The target was a YqcC-like domain-containing protein from Gammaproteobacteria.

Target sequence: MAKYQQTQALLDAIEAQLQQLELWQSQPPSAAALASEQPFAVDTLHFHQWLQFILLPRMRALIDGRLMLPENIAISPMAAQVYQAHIQQDNGYLILVEHIRQLDVLLSGQDPLQDDDAAEHE

Starting minibinder sequence: SEPEEELEEVVVRLVFYLKMKYGVPDVEEIARRFLRYVRENGGITKETVIRVFEAMVEVLKEGGTEEDIEEVLERAR

Predicted structure:
């Protein structure tokens, strides 16, 4: 399915960008940290760790199993706000957010970073 | 400043969870108000931030609105 191939390419791009930012780590968090029941594991994982150890493996497992991909996804507004200050110091964070935005658009059909001014057309 | 920056990341992620899980539309305003609450309560713990968030979730489960969620923050002051 072309959607699986496009999704896989975006996951690979996210991984590569995390590596460029030196956020990709070889040692996983503890099993307890990965088992967090809080949203996005906010109590135990930084956002880049949630991307590396929760989001990417889950998405890849869905692709490998030919299962339905999430259609109600909007991670990029959160990513943009999390990295707002970092983007000013390193454009690589903007590239990361852009890859996540493309994933949102591919899976949901909507650009969650688009301002309301585009919705004023009538 | 590392503990404050870490708490603000937690707030952002929790607020956007409300959009993803419960369909709350104006999460950016909620995020701004929640971040202001954290900044105005220096020394607040991650546990307290999560407890305030859980109160917002309870309001939503009872059929509450964005305005009711914002009142959770006013009550927490």
């Amino acid at each position: 399915m072309a959607k699986y191939q496009q999704t896989q390419a975006l996951l690979d791009a996210i991984e590569a960008q995390l590596q460029q930012l030196e956020l990709w780590q070889s040692q996983p968090p503890s099993a307890a940290a990965l088992a967090s029941e809080q949203p996005f594991a906010v109590d135990t994982l930084h956002f880049h760790q949630w991307l590396q150890f929760i989001l990417l493996p889950r998405m890849r497992a869905l692709i490998d199993g030919r299962l339905m991909l999430p259609e109600n996804i909007a991670i990029s507004p959160m990513a943009a706000q999390v990295y707002q200050a970092h983007i000013q110091q390193d454009n690589g964070y903007l590239i990361l957010v852009e890859h996540i935005r493309q994933l949102d658009v591919l899976l949901s059909g909507q650009d969650p970073l688009q301002d309301d001014d585009a919705a004023e057309h009538e | 400043s590392e503990p404050e920056e870490e708490l603000e990341e937690v707030v952002v992620r929790l607020v956007f969870y409300l959009k993803m899980k419960y369909g709350v539309p104006d999460v950016e305003e909620i995020a701004r108000r929640f971040l202001r609450y954290v900044r105005e309560n220096g020394g607040i713990t991650k546990e307290t931030v999560i407890r305030v968030f859980e109160a917002m979730v309870e309001v939503l489960k009872e059929g509450g609105t964005e305005e009711d969620i914002e009142e959770v923050l006013e009550r927490a002051r």

All structures and outcomes described here were computed, and none was confirmed by experiment.

## Design 1: R13H/F16Y/F53N

R13H/F16Y/F53N scored far below the starting design, the initial running best. On the binder's first helix, Arg13 had hydrogen-bonded to the backbone of target Phe40 and Leu45 and lain against Phe40, Val42, Phe47 and Met78, while Phe16 met target Pro77 and Met78. Phe53, on the third helix, covered target Pro39. The variant could not be placed reliably, so lost nonpolar contact is only a possible explanation.

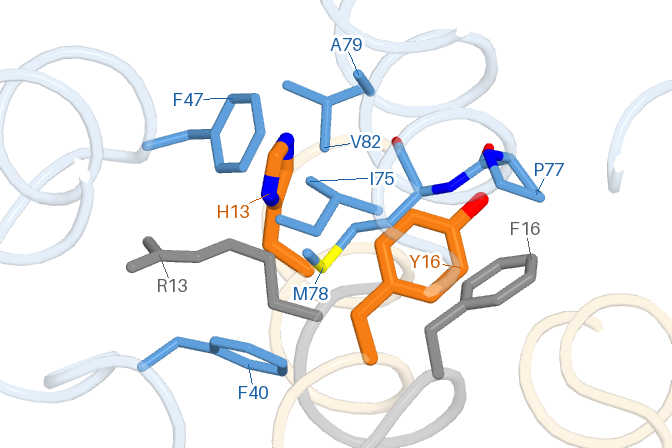
R13H and F16Y overlaid on the earlier pose near target Phe40, Phe47, Pro77 and Met78, with old side chains gray, new ones orange and target residues blue. Throughout, dashed lines are the polar contacts of just the one model drawn; the description keeps to bonds found in a majority of the models.

## Design 2: E9R/I50L

With E9R/I50L, the modelled interface deteriorated sharply. Binder Glu9 had hydrogen-bonded to the backbone of target Phe47 and touched Val82, and binder Ile50 had rested against target Asp43. Arginine cannot accept hydrogen bonds as glutamate does, and leucine branches differently from isoleucine. No dependable pose emerged to show which mattered.

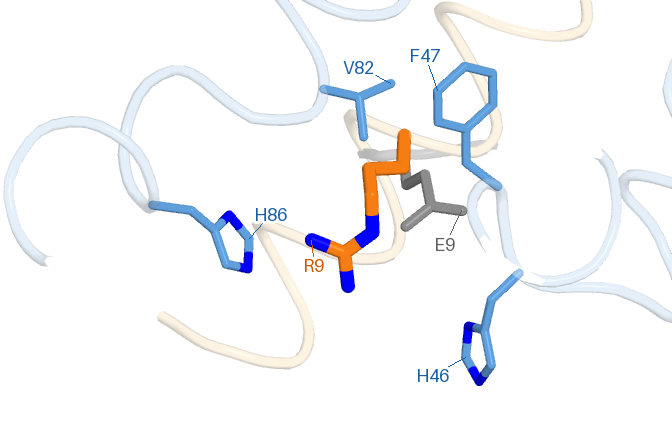
E9R overlaid on the earlier pose near target His46, Phe47, Val82 and His86.

## Design 3: E6K/V10L/E54D

E6K/V10L/E54D was predicted to impair binding severely. Binder Glu6 had lain against target His46 and Val10 against target Val42, whereas Glu54 only grazed target Gln38. Charge reversal or added bulk on the first helix may have disturbed the fit, but the variant's placement was too uncertain to tell.

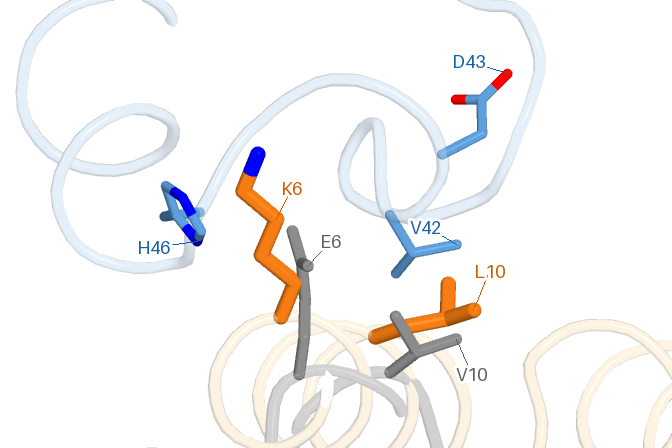
V10L and E6K overlaid on the earlier pose beside target Val42, Asp43 and His46.

## Design 4: E6D/F16Y/F53Q

E6D/F16Y/F53Q also scored far below the running best, and no trustworthy complex was obtained. The mutations shortened the acid beside target His46, added a hydroxyl near target Pro77 and replaced the ring on target Pro39 with an amide. Aromatic rings stack well on proline, making the loss of binder Phe53 a plausible cause, although this design shared F16Y with design 1 as well.

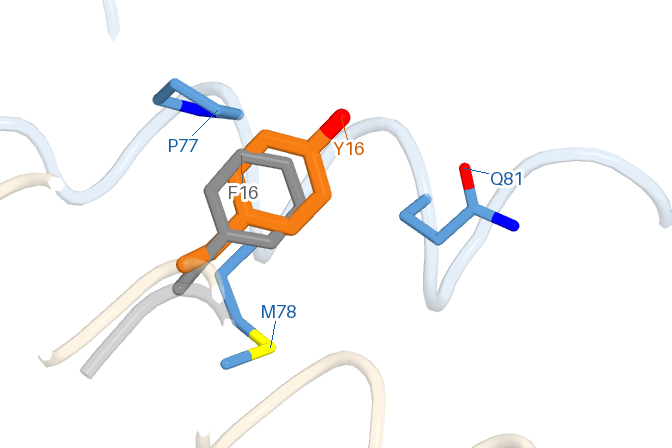
F16Y beside target Pro77, Met78 and Gln81.

## Design 5: E9M/V10E/I50E

The combination E9M/V10E/I50E was predicted to be highly damaging. It removed the binder carboxylate at the target's Phe47 backbone and put acids where nonpolar side chains had met target Val42 and Asp43. Burying a charge or repelling Asp43 could each be costly, though the new contacts could not be resolved.

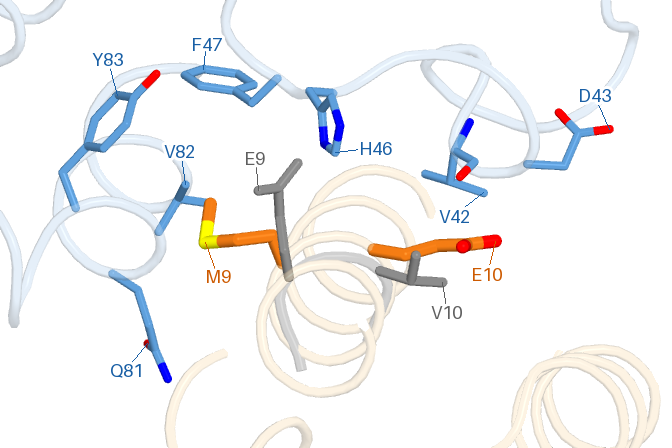
E9M and V10E overlaid on the earlier pose near target Val42, Asp43, His46 and Phe47.

## Design 6: R13M/E28D/A31R

The modelled interface improved greatly with R13M/E28D/A31R, which became the running best. Binder Met13 gave up arginine's backbone hydrogen bonds but kept its contacts with target Phe40, Val42, Phe47 and Met78. That greasy patch probably suited a flexible, uncharged side chain, and binder Glu9 now also leaned on Phe47.

On the second helix, Arg31 reached target Gln81, which alanine had not, while position 28 stayed clear of the target. The gain could not be assigned to any one mutation.

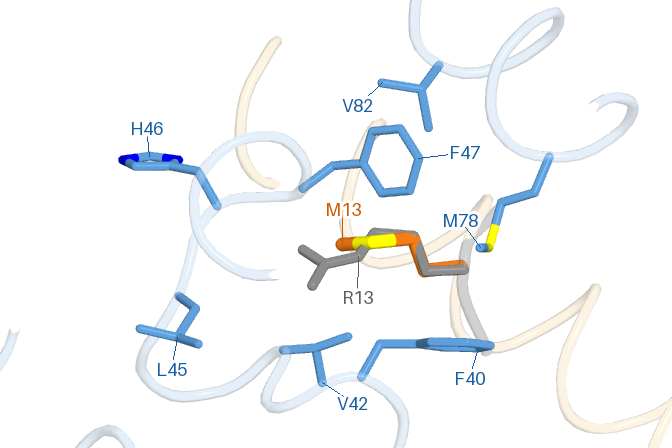
R13M among target Phe40, Val42, Phe47 and Met78.

## Design 7: K19R/I50V

K19R/I50V was expected to be a much weaker binder than the new running best. Binder Ile50 had touched target Val42 and Asp43, and the shorter valine held on to neither. Position 19 made no lasting contact before or after, so the missing methyl group at position 50 was the likelier cause.

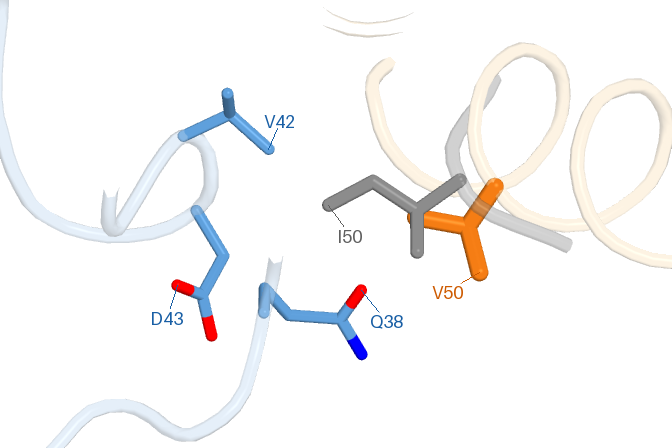
I50V opposite target Gln38, Val42 and Asp43.

## Design 8: V12I/E70L

V12I/E70L was predicted to be advantageous and took over as the running best. Binder Ile12 met target Gln81 and Val82, as valine had, and its extra carbon may have filled the space against that helix more fully. Position 70, on the fourth helix, remained away from the target. With the partners unchanged, the contacts did not establish the reason.

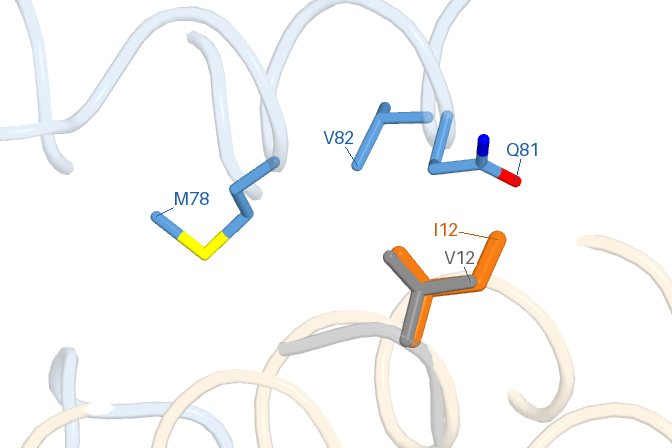
V12I against target Met78, Gln81 and Val82.

## Design 9: F16Y/N41T

F16Y/N41T was predicted to be tolerated, and the running best was retained. Binder Tyr16 preserved phenylalanine's contacts with target Ala74, Pro77 and Met78 and added a hydrogen bond to the Ala74 backbone. Binder loop position 41 stayed out of contact. The new bond may only have repaid the cost of stripping water from the hydroxyl. This result cast suspicion on the other mutations in designs 1 and 4, although their background differed.

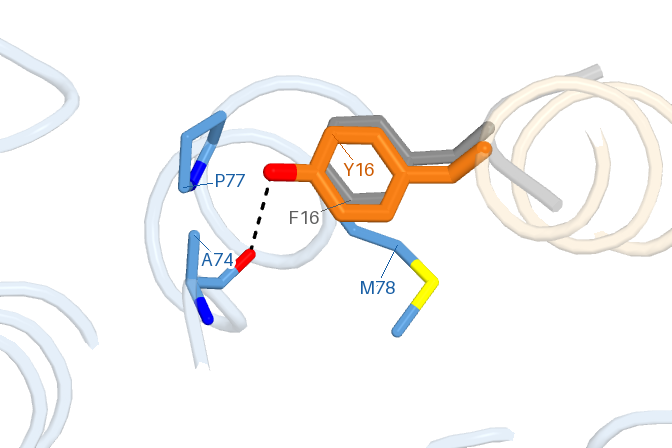
F16Y beside target Ala74, Pro77 and Met78.

## Design 10: E9F/L14V

A steep deterioration of the modelled interface followed E9F/L14V. Binder Glu9 had sat among target His46, Phe47 and Val82 with its backbone hydrogen bond, which phenylalanine's ring cannot make. Binder Leu14 had spanned target Pro39 and Val42, where valine offers less reach. Either could have mattered, as the variant found no convincing placement.

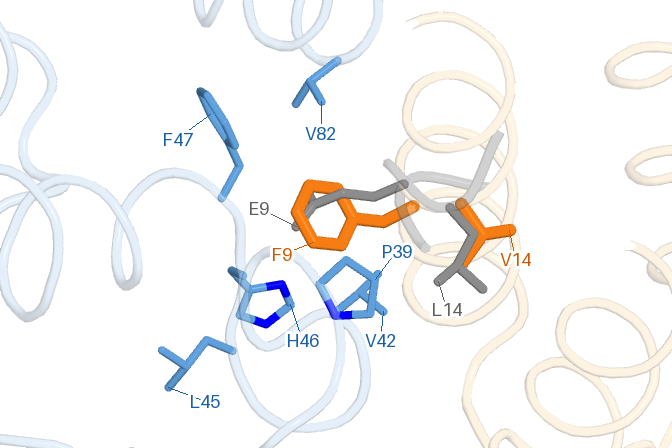
E9F and L14V near target Pro39, Val42, His46, Phe47 and Val82.

## Design 11: K19R/E54S

K19R/E54S scored about level with the running best and was not kept. Binder Arg19 brushed target Pro77, Ser54 lost glutamate's faint contact with target Gln38, and Phe16 gained contact with target Gln81. Both mutated positions appeared peripheral, which strengthened the case against I50V in design 7.

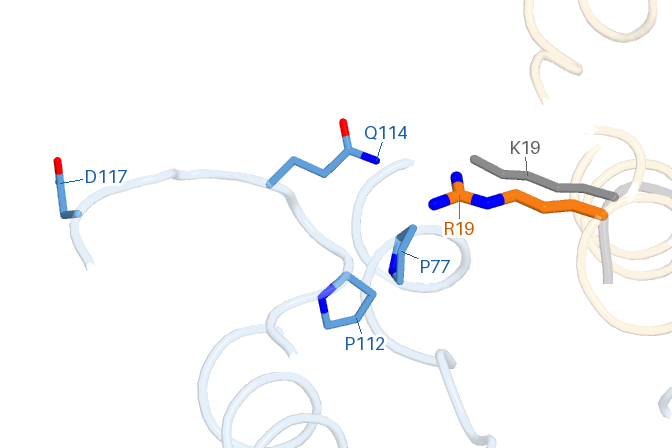
K19R near target Pro77, Pro112, Gln114 and Asp117.

## Design 12: Y17I/K19A

Y17I/K19A was predicted to impair binding greatly, and its position on the target was left uncertain. Binder Tyr17 had covered target Pro39 and Phe40, while Lys19 had no regular partner. Isoleucine is nonpolar but lacks a broad, flat face, so losing the ring was the more probable explanation.

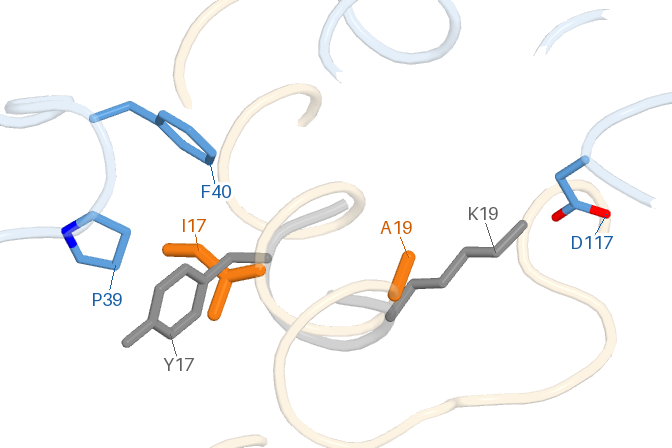
Y17I and K19A overlaid on the earlier pose with target Pro39, Phe40 and Asp117.

## Design 13: Y17T/K19I

Y17T/K19I scored well below the running best, a large drop. Binder Thr17 still touched target Pro39 but no longer reached Phe40, and binder Phe53 lost its own contact with Pro39. Ile19 did not engage the target. Together with design 12, this suggested that the tyrosine ring helped seat the target loop against both the first and third helices.

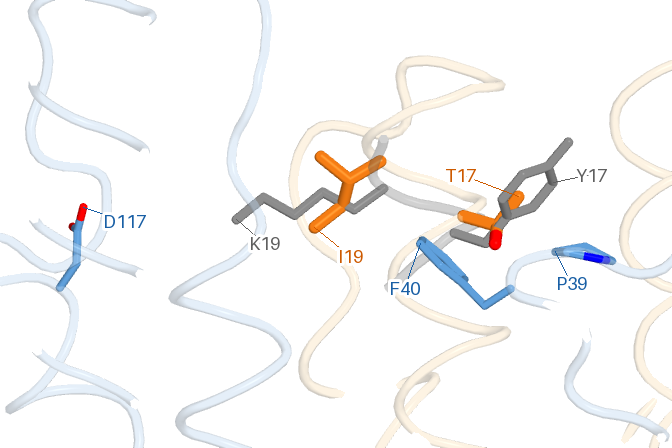
Y17T and K19I with target Pro39, Phe40 and Asp117.

## Design 14: E5Q/L14F/K19R

The modelled interface deteriorated badly under E5Q/L14F/K19R. Binder Glu5 had hydrogen-bonded to target His86, which glutamine merely skimmed. Phe14 kept target Val42 but lost Pro39, and the hydrogen bond from binder Lys46 to the Val42 backbone disappeared. Arg19 made no persistent contact. The bulkier ring may have displaced the loop, but its effect could not be separated from the loss at His86.

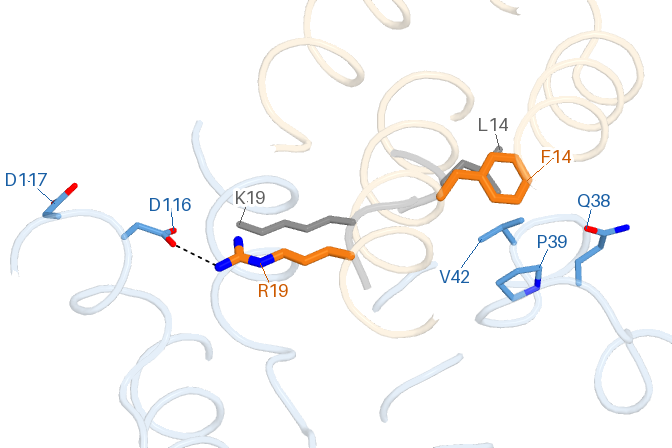
L14F and K19R with target Gln38, Pro39, Val42 and Asp117.

## Design 15: V10F/M13L/Y17W

V10F/M13L/Y17W was expected to be a far weaker binder and yielded no reliable pose. Binder Val10, Met13 and Tyr17 had together covered target Pro39, Phe40, Val42, Phe47 and Met78. The replacements were all hydrophobic, but larger rings and a branched leucine may not have fitted that surface.

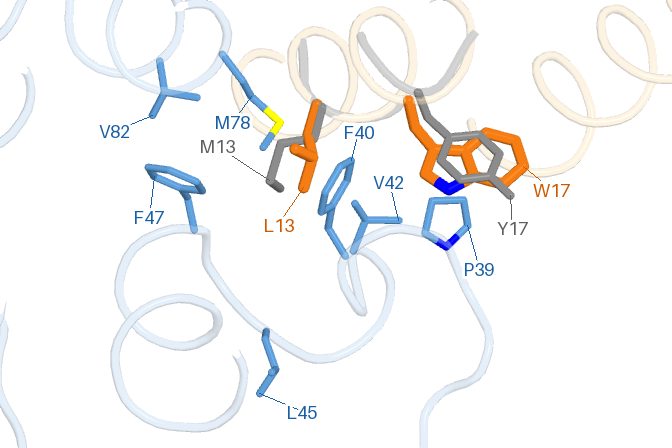
M13L and Y17W overlaid on the earlier pose near target Pro39, Phe40, Val42, Phe47 and Met78.

## Design 16: E6M/F53H

E6M/F53H was predicted to be very damaging. It removed the binder's acid beside target His46 and put a smaller, more polar ring at target Pro39. The resulting complex was too uncertain to interpret, but the outcome matched the earlier designs that replaced binder Phe53 with polar residues.

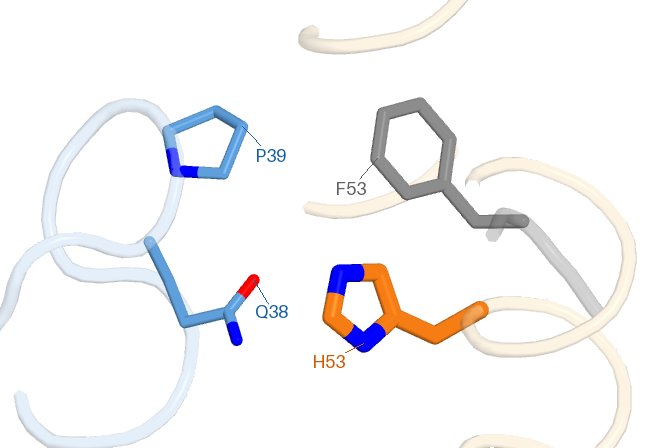
F53H overlaid on the earlier pose beside target Gln38 and Pro39.

## Design 17: E6D/V11A

E6D/V11A scored above the running best and replaced it. Binder Asp6 touched target His46 only lightly, less than glutamate had, and position 11 was out of contact both as valine and as alanine. Binder Phe16 gained contact with target Gln81. A small shift of the first helix could be responsible, but the contacts did not clearly explain the gain. E6D now looked an unlikely culprit in design 4.

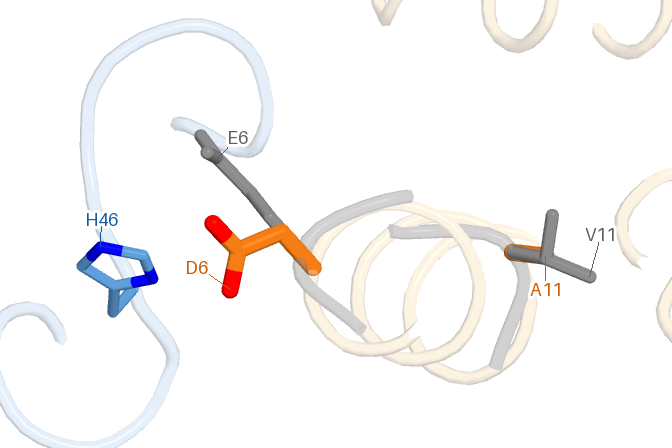
E6D beside target His46.

## The overall best

Design 17 was the overall best, carrying E6D/V11A/V12I/R13M/E28D/A31R/E70L. It scored far above the start, with a confidently modelled interface.

Final sequence: SEPEEDLEEVAIMLVFYLKMKYGVPDVDEIRRRFLRYVRENGGITKETVIRVFEAMVEVLKEGGTEEDILEVLERAR

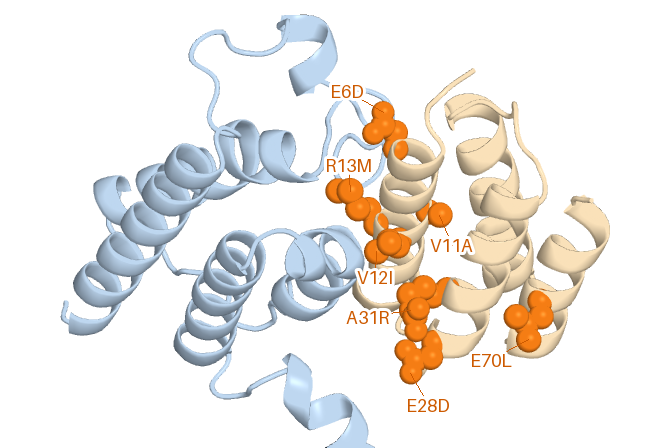
The whole final complex, with the target pale blue, the binder pale orange and side chains that differ from the start as orange spheres.

## What the target wanted

The predictions favored a closely fitted nonpolar face on the binder's first helix. At its center, Met13 met target Phe40, Val42, Phe47 and Met78. Val10, Leu14, Tyr17 and Met20 covered the target loop from Pro39 to Val42, supported by Ile50 and Phe53 from the third helix. Ile12 and Phe16 faced the target helix spanning Pro77 to Val82, with tyrosine tolerated at position 16.

Around this face, the favored polar groups were binder Glu9 at the target's Phe47 backbone, Glu5 at His86 and Arg31, which in the final model hydrogen-bonded to Gln81. A short acid was acceptable at binder position 6, and positions 19 and 54 seemed permissive.

The predictions argued against replacing Glu9 or Tyr17, making Phe53 polar, shortening Ile50, resizing Leu14, or putting bulk or charge at position 10. Because every design combined mutations, these preferences remained inferences, best supported where several different replacements pointed the same way.